# Tuning an antibody Fv against the molybdopterin synthase sulfur carrier subunit

The surface this Fv covers on the bacterial molybdopterin synthase sulfur carrier subunit is a largely hydrophobic patch of β-sheet, together with a charged stretch of helix, nearby loops and the C-terminal tail. All structures and binding effects here are model predictions, so experiments could show something different.

Target sequence: MDVLYFAWVRERIGLPKERIETTAATVAELVEELKAREERYEAAFADLSALRVAVDQELTDFDAPLAGVREVAFFPPMTGG

Starting Fv: VH: QVQLQESGPGLVKPSETLSLTCTVSGFTKGAHYDHWVRQAPGKGLEWLGVINYDGTAVYNTPFTSRLTISVDTSKNQFSLKLSSVTAADTAVYYCARGFYTQILHWGQGTLVTVSS VL: EIVLTQSPDFQSVTPKEKVTITCRASQSIYGDLHWYQQKPDQSPKLLIKHADDLESGIPSRFSGSGSGTDFTLTINSLEAEDAATYYCQQGYEWPLTFGQGTKLEIK

Backbone model:
Amino acid sequence: MDVLYFAWVRERIGLPKERIETTAATVAELVEELKAREERYEAAFADLSALRVAVDQELTDFDAPLAGVREVAFFPPMTGG
Amino acid sequence: QVQLQESGPGLVKPSETLSLTCTVSGFTKGAHYDHWVRQAPGKGLEWLGVINYDGTAVYNTPFTSRLTISVDTSKNQFSLKLSSVTAADTAVYYCARGFYTQILHWGQGTLVTVSS
Amino acid sequence: EIVLTQSPDFQSVTPKEKVTITCRASQSIYGDLHWYQQKPDQSPKLLIKHADDLESGIPSRFSGSGSGTDFTLTINSLEAEDAATYYCQQGYEWPLTFGQGTKLEIK
């Protein structure tokens, strides 16, 4: 699947997107898999309350299933002025 | 199959409030980001602002004092109000729906002329 | 605010030619650049997302490349229907911004 990173998430990870092969069943499991890779991933995902996730462009939660999913995106919440 | 349609007055007097509604038809799954973009005659695209499904809005800096974007999820509509208009606000106004920052679905646009 | 500068502003081209349009960002936006086509009297249409990802239904003669500050839209073998104005747009930070546009005409 493709994993997309936006805004400060992208800056911490150092990539805007990457292709990932995973057996994770949920977004939360994918996040733990990513955090185990390197410190930059651990830093980006340290506080999940600071993040939003979309699965195939549908905003969802970290319990969302990944079966058949083509794309997962991580981005910060939009803040008003 | 998602379609957006702008509606509202095509003529607005200077100093008054420009008010537009965007009606979204067709089924859209999940949360989305709803934008207003305008284009003055013969000019480029100017991003005005965005609102998400929870009512959080962000406005382009020159418009923060004059622009309000709101959403009515029960009617599948979002709206724009731009106060204290001048001739410089004459433009085609587009409503649009997208995912985060990419803008996928655009309305056909409506010309609003600010004139006495 | 992130300023996007397109080049050229205008280009008159012959059908079947390869056309290249550039977009330069005032700071790194990584790959958060989208390309739109606007034909006369029509709404903009998303062509390419995230610099190089072709939107569904867009002809394969369109492609995008670049990262950081320098981005390119390429049309391999231009067709008459490609006469339009092309805009880049950054999705890196709010507020979103557009380039000034590049108008293509077909000879």
């Amino acid at each position: 699947m493709d994993v997309l990173y936006f805004a400060w998430v992208r800056e911490r990870i150092g990539l805007p997107k990457e292709r990932i092969e995973t057996t994770a069943a949920t977004v939360a499991e994918l996040v733990e898999e990513l955090k185990a890779r390197e410190e930059r991933y651990e830093a980006a995902f340290a506080d999940l309350s600071a993040l939003r996730v979309a699965v195939d462009q549908e905003l969802t939660d970290f319990d969302a299933p990944l079966a058949g999913v083509r794309e997962v995106a991580f981005f910060p919440p939009m803040t008003g002025g | 199959q998602v379609q957006l349609q702008e509606s509202g007055p095509g003529l607005v007097k200077p100093s008054e409030t420009l008010s537009l509604t965007c009606t979204v038809s067709g089924f859209t799954k999940g949360a989305h980001y709803d934008h207003w973009v305008r284009q003055a005659p013969g000019k480029g695209l100017e991003w005005l602002g965005v609102i998400n499904y929870d009512g959080t809005a962000v406005y382009n800096t020159p418009f923060t004092s004059r622009l309000t974007i709101s959403v009515d999820t029960s009617k599948n509509q979002f709206s724009l109000k731009l106060s204290s208009v001048t001739a410089a606000d004459t433009a085609v106004y587009y409503c649009a729906r997208g995912f985060y920052t990419q803008i996928l679905h655009w309305g056909q646009g409506t010309l609003v002329t600010v004139s006495s | 605010e992130i300023v996007l500068t397109q080049s050229p502003d205008f280009q008159s081209v012959t059908p079947k030619e390869k056309v290249t349009i550039t977009c330069r960002a005032s700071q790194s936006i990584y790959g958060d650049l989208h390309w739109y086509q606007q034909k006369p009297d029509q709404s903009p249409k998303l062509l390419i997302k995230h610099a190089d990802d072709l939107e569904s239904g867009i002809p394969s003669r369109f492609s995008g490349s670049g990262s950081g500050t320098d981005f390119t839209l390429t049309i391999n073998s231009l067709e008459a229907e490609d006469a339009a104005t092309y805009y880049c747009q950054q999705g890196y930070e709010w507020p979103l911004t557009f380039g000034q546009g590049t108008k293509l005409e077909i000879k």

Binder residues are marked VH or VL, and unmarked residues belong to the target. Numbering is sequential along each chain. Each step is built on and compared with the reference, the best design so far.

## Step 1: VH G30R/Y53L

Predicted binding after VH G30R/Y53L deteriorates. In the reference, VH Tyr53 rests against Leu59, while VH Gly30 has no stable partner. The variant cannot be placed reliably, so either the lost ring or the added arginine could be responsible.

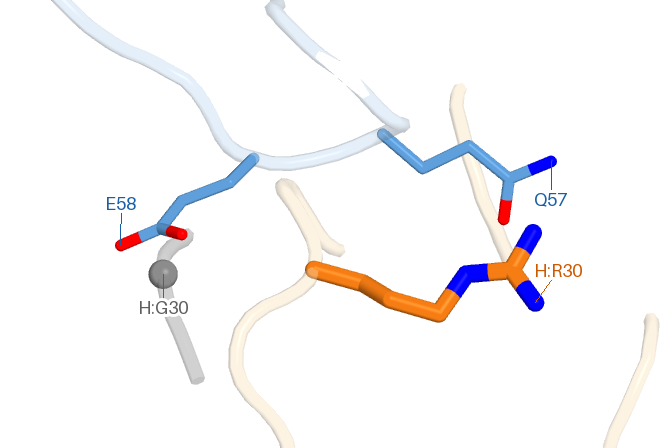
VH G30R overlaid on the reference pose near Gln57 and Glu58, with the old residue gray, the new one orange and target residues blue. These views use one predicted model apiece and draw its polar contacts as dashes; the description keeps to bonds found in a majority of the models.

## Step 2: VH F99Y/Y100W

With VH F99Y/Y100W, the Fv is predicted to underperform the reference by a wide margin. VH Phe99 sits among Phe6, Ala54, Gln57 and Ala73, and its CDR-H3 neighbor VH Tyr100 meets Phe6 and Phe75. Both replacements stay aromatic but add bulk, which suggests a tight fit, though the new geometry is uncertain.

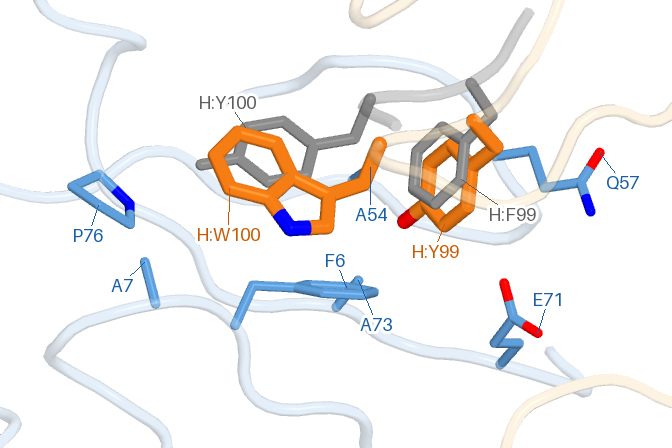
VH F99Y/Y100W with Phe6, Ala7, Ala54, Gln57 and Ala73.

## Step 3: VH Y33L and VL Y92R

Introducing VH Y33L and VL Y92R sharply lowers predicted affinity. VH Tyr33 lies against Met78 in the tail, while VL Tyr92 contacts Arg10 and Glu11 on the helix and hydrogen-bonds to Glu11. Two separate patches change at once, and no dependable pose shows which suffers.

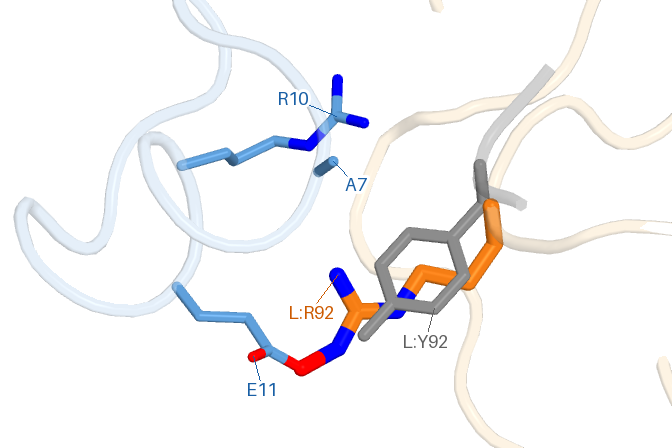
VL Y92R beside Ala7, Arg10 and Glu11.

## Step 4: VL Y92R

VL Y92R alone renders the Fv a weaker binder in the prediction. Its new contacts are unresolved, but trading a ring for a positive charge beside Arg10 is plausibly unfavorable. The loss is smaller than in step 3, implying that VH Y33L adds a cost there.

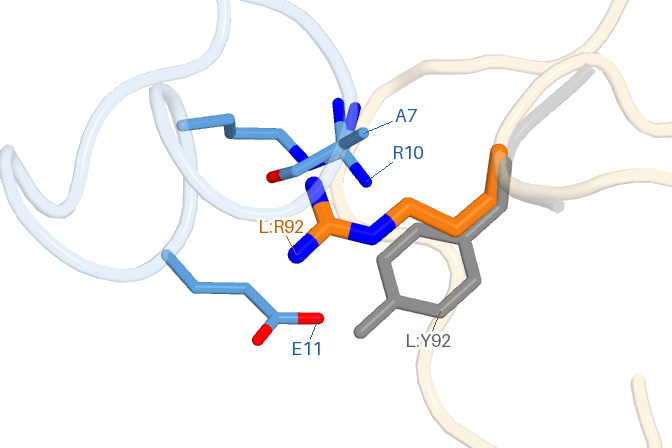
VL Y92R overlaid on the reference pose at Ala7, Arg10 and Glu11.

## Step 5: VH F99S and VL Y92A

Given VH F99S and VL Y92A, computed binding drops steeply. No trustworthy pose emerges, but serine and alanine are probably too small to replace the rings that cover the sheet around Phe6 and the helix at Arg10 and Glu11.

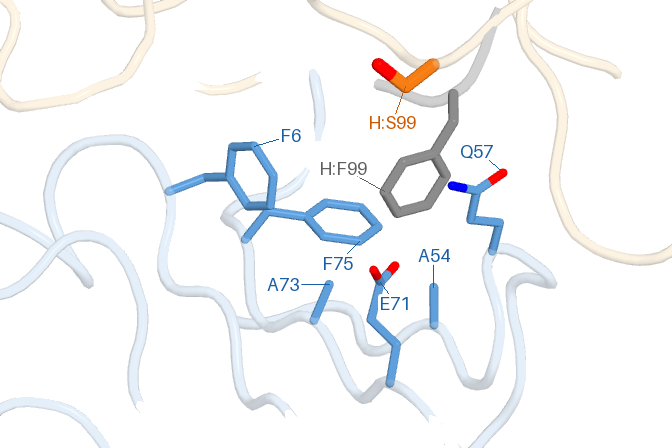
VH F99S overlaid on the reference pose among Phe6, Ala54, Gln57, Ala73 and Phe75.

## Step 6: VL G31L/D32G

Modelled binding worsens after VL G31L/D32G. In CDR-L1, VL Gly31 only grazes Pro16, whereas VL Asp32 forms a salt bridge with Arg10. Losing that charge pair is a likely cause, although the variant's placement is unclear and the leucine may contribute.

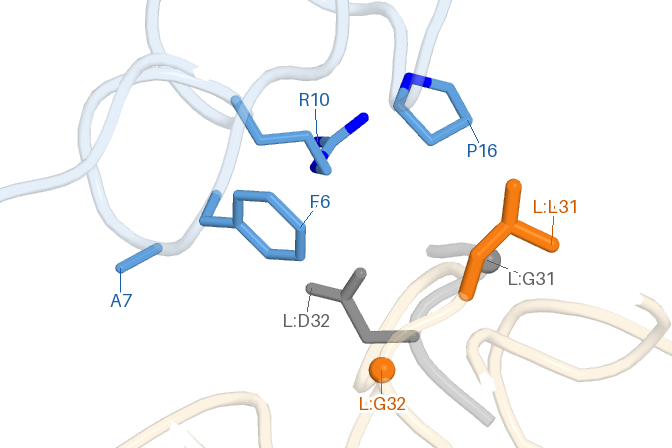
VL G31L/D32G near Phe6, Ala7, Arg10 and Pro16.

## Step 7: VL Y30D

The VL Y30D variant is expected to underperform the reference. VL Tyr30 leans on Arg10 and Glu11. Aspartate offers little nonpolar surface and might repel Glu11, but there is no reliable structure to check this against.

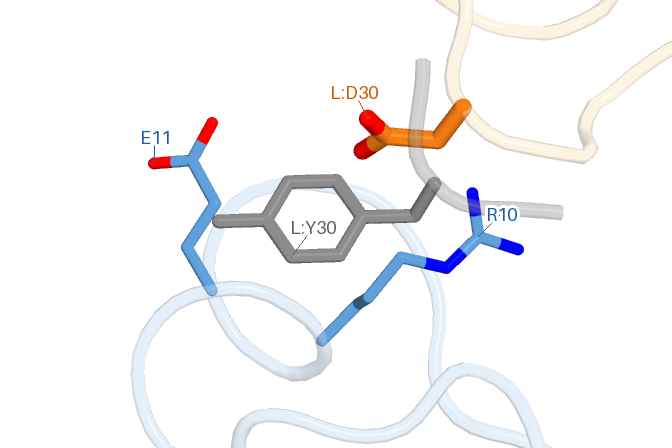
VL Y30D beside Arg10 and Glu11.

## Step 8: VH Q102I and VL Y30I

Introducing VH Q102I and VL Y30I raises predicted affinity, and this variant replaces the starting Fv as the reference. VH Gln102 hardly reaches Gln57, whereas VH Ile102 settles against Phe6. VL Ile30 keeps the contact with Arg10 but not Glu11.

Elsewhere, VH Tyr100 picks up Ala7, VL Asp32 packs against Arg10, and VL Tyr92 gains a backbone hydrogen bond to Arg10, while VL His50 leaves Phe6. Better hydrophobic cover of Phe6 may explain the gain, but neither replacement is tested alone.

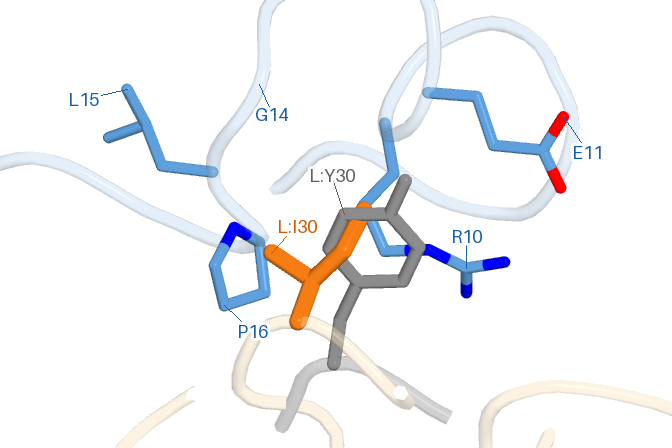
VL Y30I with Arg10, Glu11, Gly14, Leu15 and Pro16.

## Step 9: VH Y33I and VL Y92R

VH Y33I with VL Y92R makes the Fv a much weaker predicted binder. The pair removes one ring from Met78 and another from Arg10 and Glu11. The new contacts cannot be assigned, but the result echoes step 3 with a different aliphatic residue at VH 33.

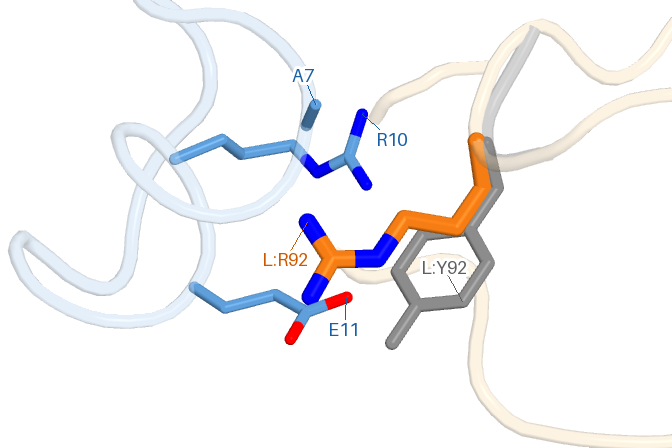
VL Y92R superimposed on the reference pose near Ala7, Arg10 and Glu11.

## Step 10: VH F99V and VL D32E

With VH F99V and VL D32E, expected binding falls sharply. Valine probably cannot span the patch under VH Phe99, which now includes Phe75. Glutamate keeps the charge of VL Asp32, but its extra length may misalign the salt bridge to Arg10. Without a settled pose, both readings are tentative.

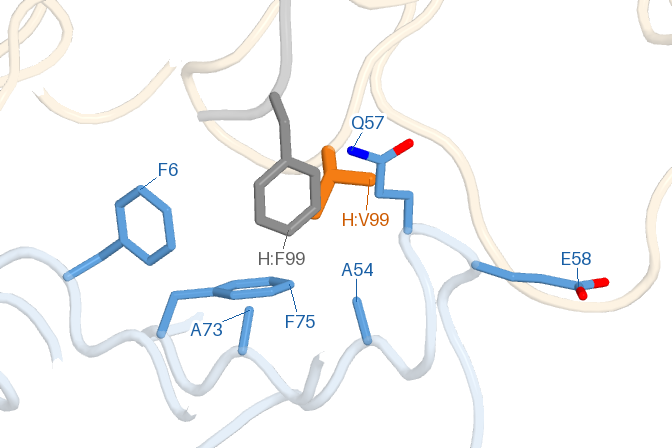
VH F99V among Phe6, Ala54, Gln57, Ala73 and Phe75.

## Step 11: VL I30G/Y92L

Predicted binding deteriorates greatly after VL I30G/Y92L. VL Gly30 retains only a glancing contact with Arg10. VL Leu92 touches Ala7 and Glu11 but loses Arg10 and both of the tyrosine's hydrogen bonds. Packing of VL Asp32 on Arg10 and VH Thr56 on Thr79 also disappears.

VH Tyr100 gains Pro76 and VL His50 regains Phe6, but these apparently cannot offset the loosened hold on Arg10.

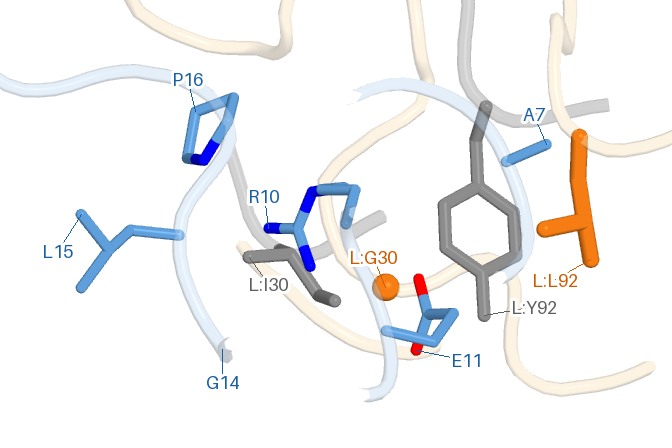
VL I30G/Y92L with Ala7, Arg10, Glu11 and Pro16.

## Step 12: VH Y53R and VL D32S

Carrying VH Y53R and VL D32S, the Fv is computed to fall far behind the reference. VH Arg53 gives up the tyrosine's contact with Leu59 and finds no lasting substitute. VL Ser32 hydrogen-bonds to Arg10, but the salt bridge and packing are gone. A neutral hydroxyl is probably a poorer partner for arginine, though both losses may count.

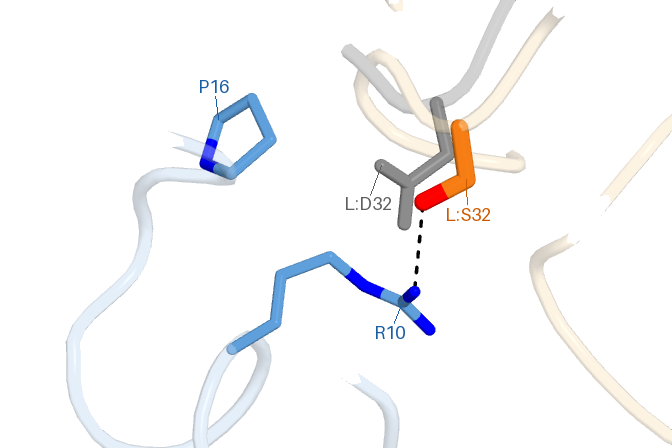
VL D32S beside Arg10 and Pro16.

## Step 13: VH Y33W

Introducing VH Y33W raises modelled affinity, and the replacement is carried forward. Where VH Tyr33 contacts Met78, VH Trp33 reaches Phe75. The larger indole plausibly extends the aromatic cluster over the sheet, and as the only change it earns the credit.

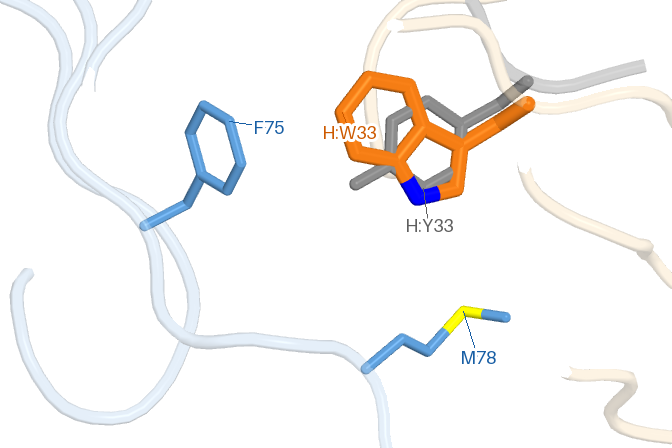
VH Y33W with Phe75 and Met78.

## Step 14: VH V50L/T56Y

VH V50L/T56Y renders predicted binding weaker. VH Leu50, like the valine, merely brushes Met78, while VH Tyr56 keeps the threonine's Met78 contact and adds Thr79. VH Tyr53 gains a hydrogen bond to Arg52, and VL Asp52 a salt bridge to Lys17.

However, VH Ala57 loses its backbone-to-backbone hydrogen bond with Gly81. Disturbing the tail may outweigh the additions, but the contacts alone do not settle it.

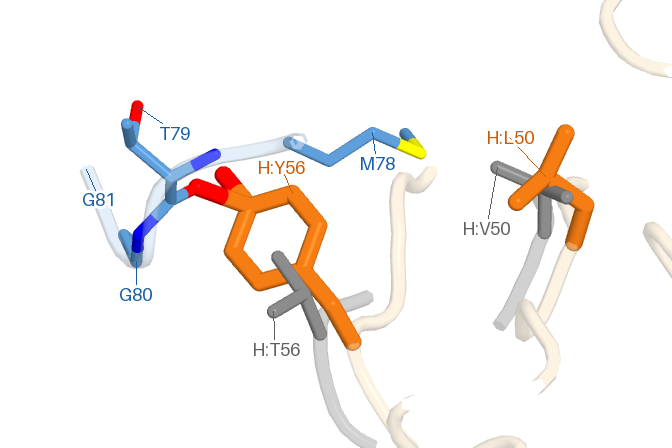
VH V50L/T56Y along Met78, Thr79, Gly80 and Gly81.

## Step 15: VH G30S/N52D

Given VH G30S/N52D, computed binding rises, and both replacements enter the reference. VH Gly30 scarcely meets Leu59. VH Ser30 packs against it, hydrogen-bonds to its backbone, and bonds to Glu58 through both side chain and backbone. Neighboring VH Lys29 gains contacts with Gln57 and Glu58 and a hydrogen bond to the Asp56 backbone.

VH Asp52 touches Met78 just as the asparagine does. The new polar network is a plausible explanation, but the two replacements are not separated.

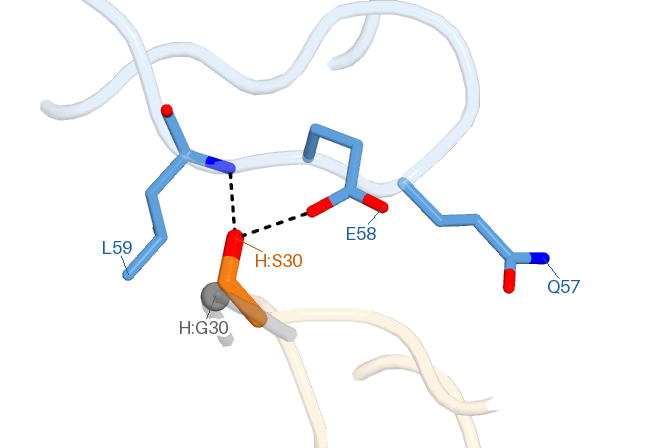
VH G30S beside Gln57, Glu58 and Leu59.

## Step 16: VH F99S and VL D53E

After VH F99S and VL D53E, predicted binding deteriorates severely. Serine removes the ring from the Phe6 patch, as in step 5, and glutamate lengthens the side chain with which VL Asp53 forms a salt bridge to Lys17. The pose is too uncertain to apportion the loss.

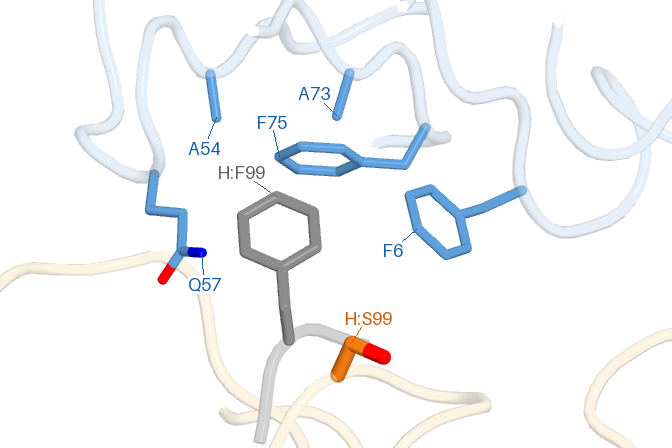
VH F99S with Phe6, Ala54, Gln57, Ala73 and Phe75.

## The best design and what the target wants

The best of the series is the step 15 variant, carrying VH G30S/Y33W/N52D/Q102I and VL Y30I. It is predicted to bind far better than the starting Fv, with a confidently modelled interface.

Final Fv: VH: QVQLQESGPGLVKPSETLSLTCTVSGFTKSAHWDHWVRQAPGKGLEWLGVIDYDGTAVYNTPFTSRLTISVDTSKNQFSLKLSSVTAADTAVYYCARGFYTIILHWGQGTLVTVSS VL: EIVLTQSPDFQSVTPKEKVTITCRASQSIIGDLHWYQQKPDQSPKLLIKHADDLESGIPSRFSGSGSGTDFTLTINSLEAEDAATYYCQQGYEWPLTFGQGTKLEIK

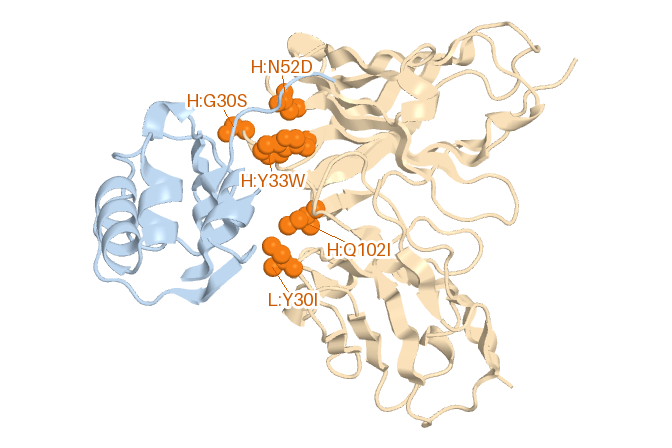
The whole final complex, with the target pale blue, the Fv pale orange and side chains that differ from the start as orange spheres.

Over the sheet, the predictions favor closely fitted hydrophobic side chains around Phe6 and Phe75: VH Phe99, VH Tyr100, VH Trp33 and VH Ile102. At the helix, they favor surrounding Arg10 with a short acid at VL Asp32, a ring at VL Tyr92 and a nonpolar residue at VL Ile30.

At the edges, the preferred design has a small hydrogen-bonding residue, VH Ser30, by Glu58 and an aromatic, VH Tyr53, on Leu59. CDR-H2 holds the tail through Met78 and the Gly81 backbone.

The predictions argue against arginine at VL 92 and aspartate at VL 30, each unfavorable alone. On the evidence of paired replacements, they also discourage changing VH Phe99, VL Asp32 or VH Tyr53, making VH 33 aliphatic, or enlarging VH 50 and VH 56 together.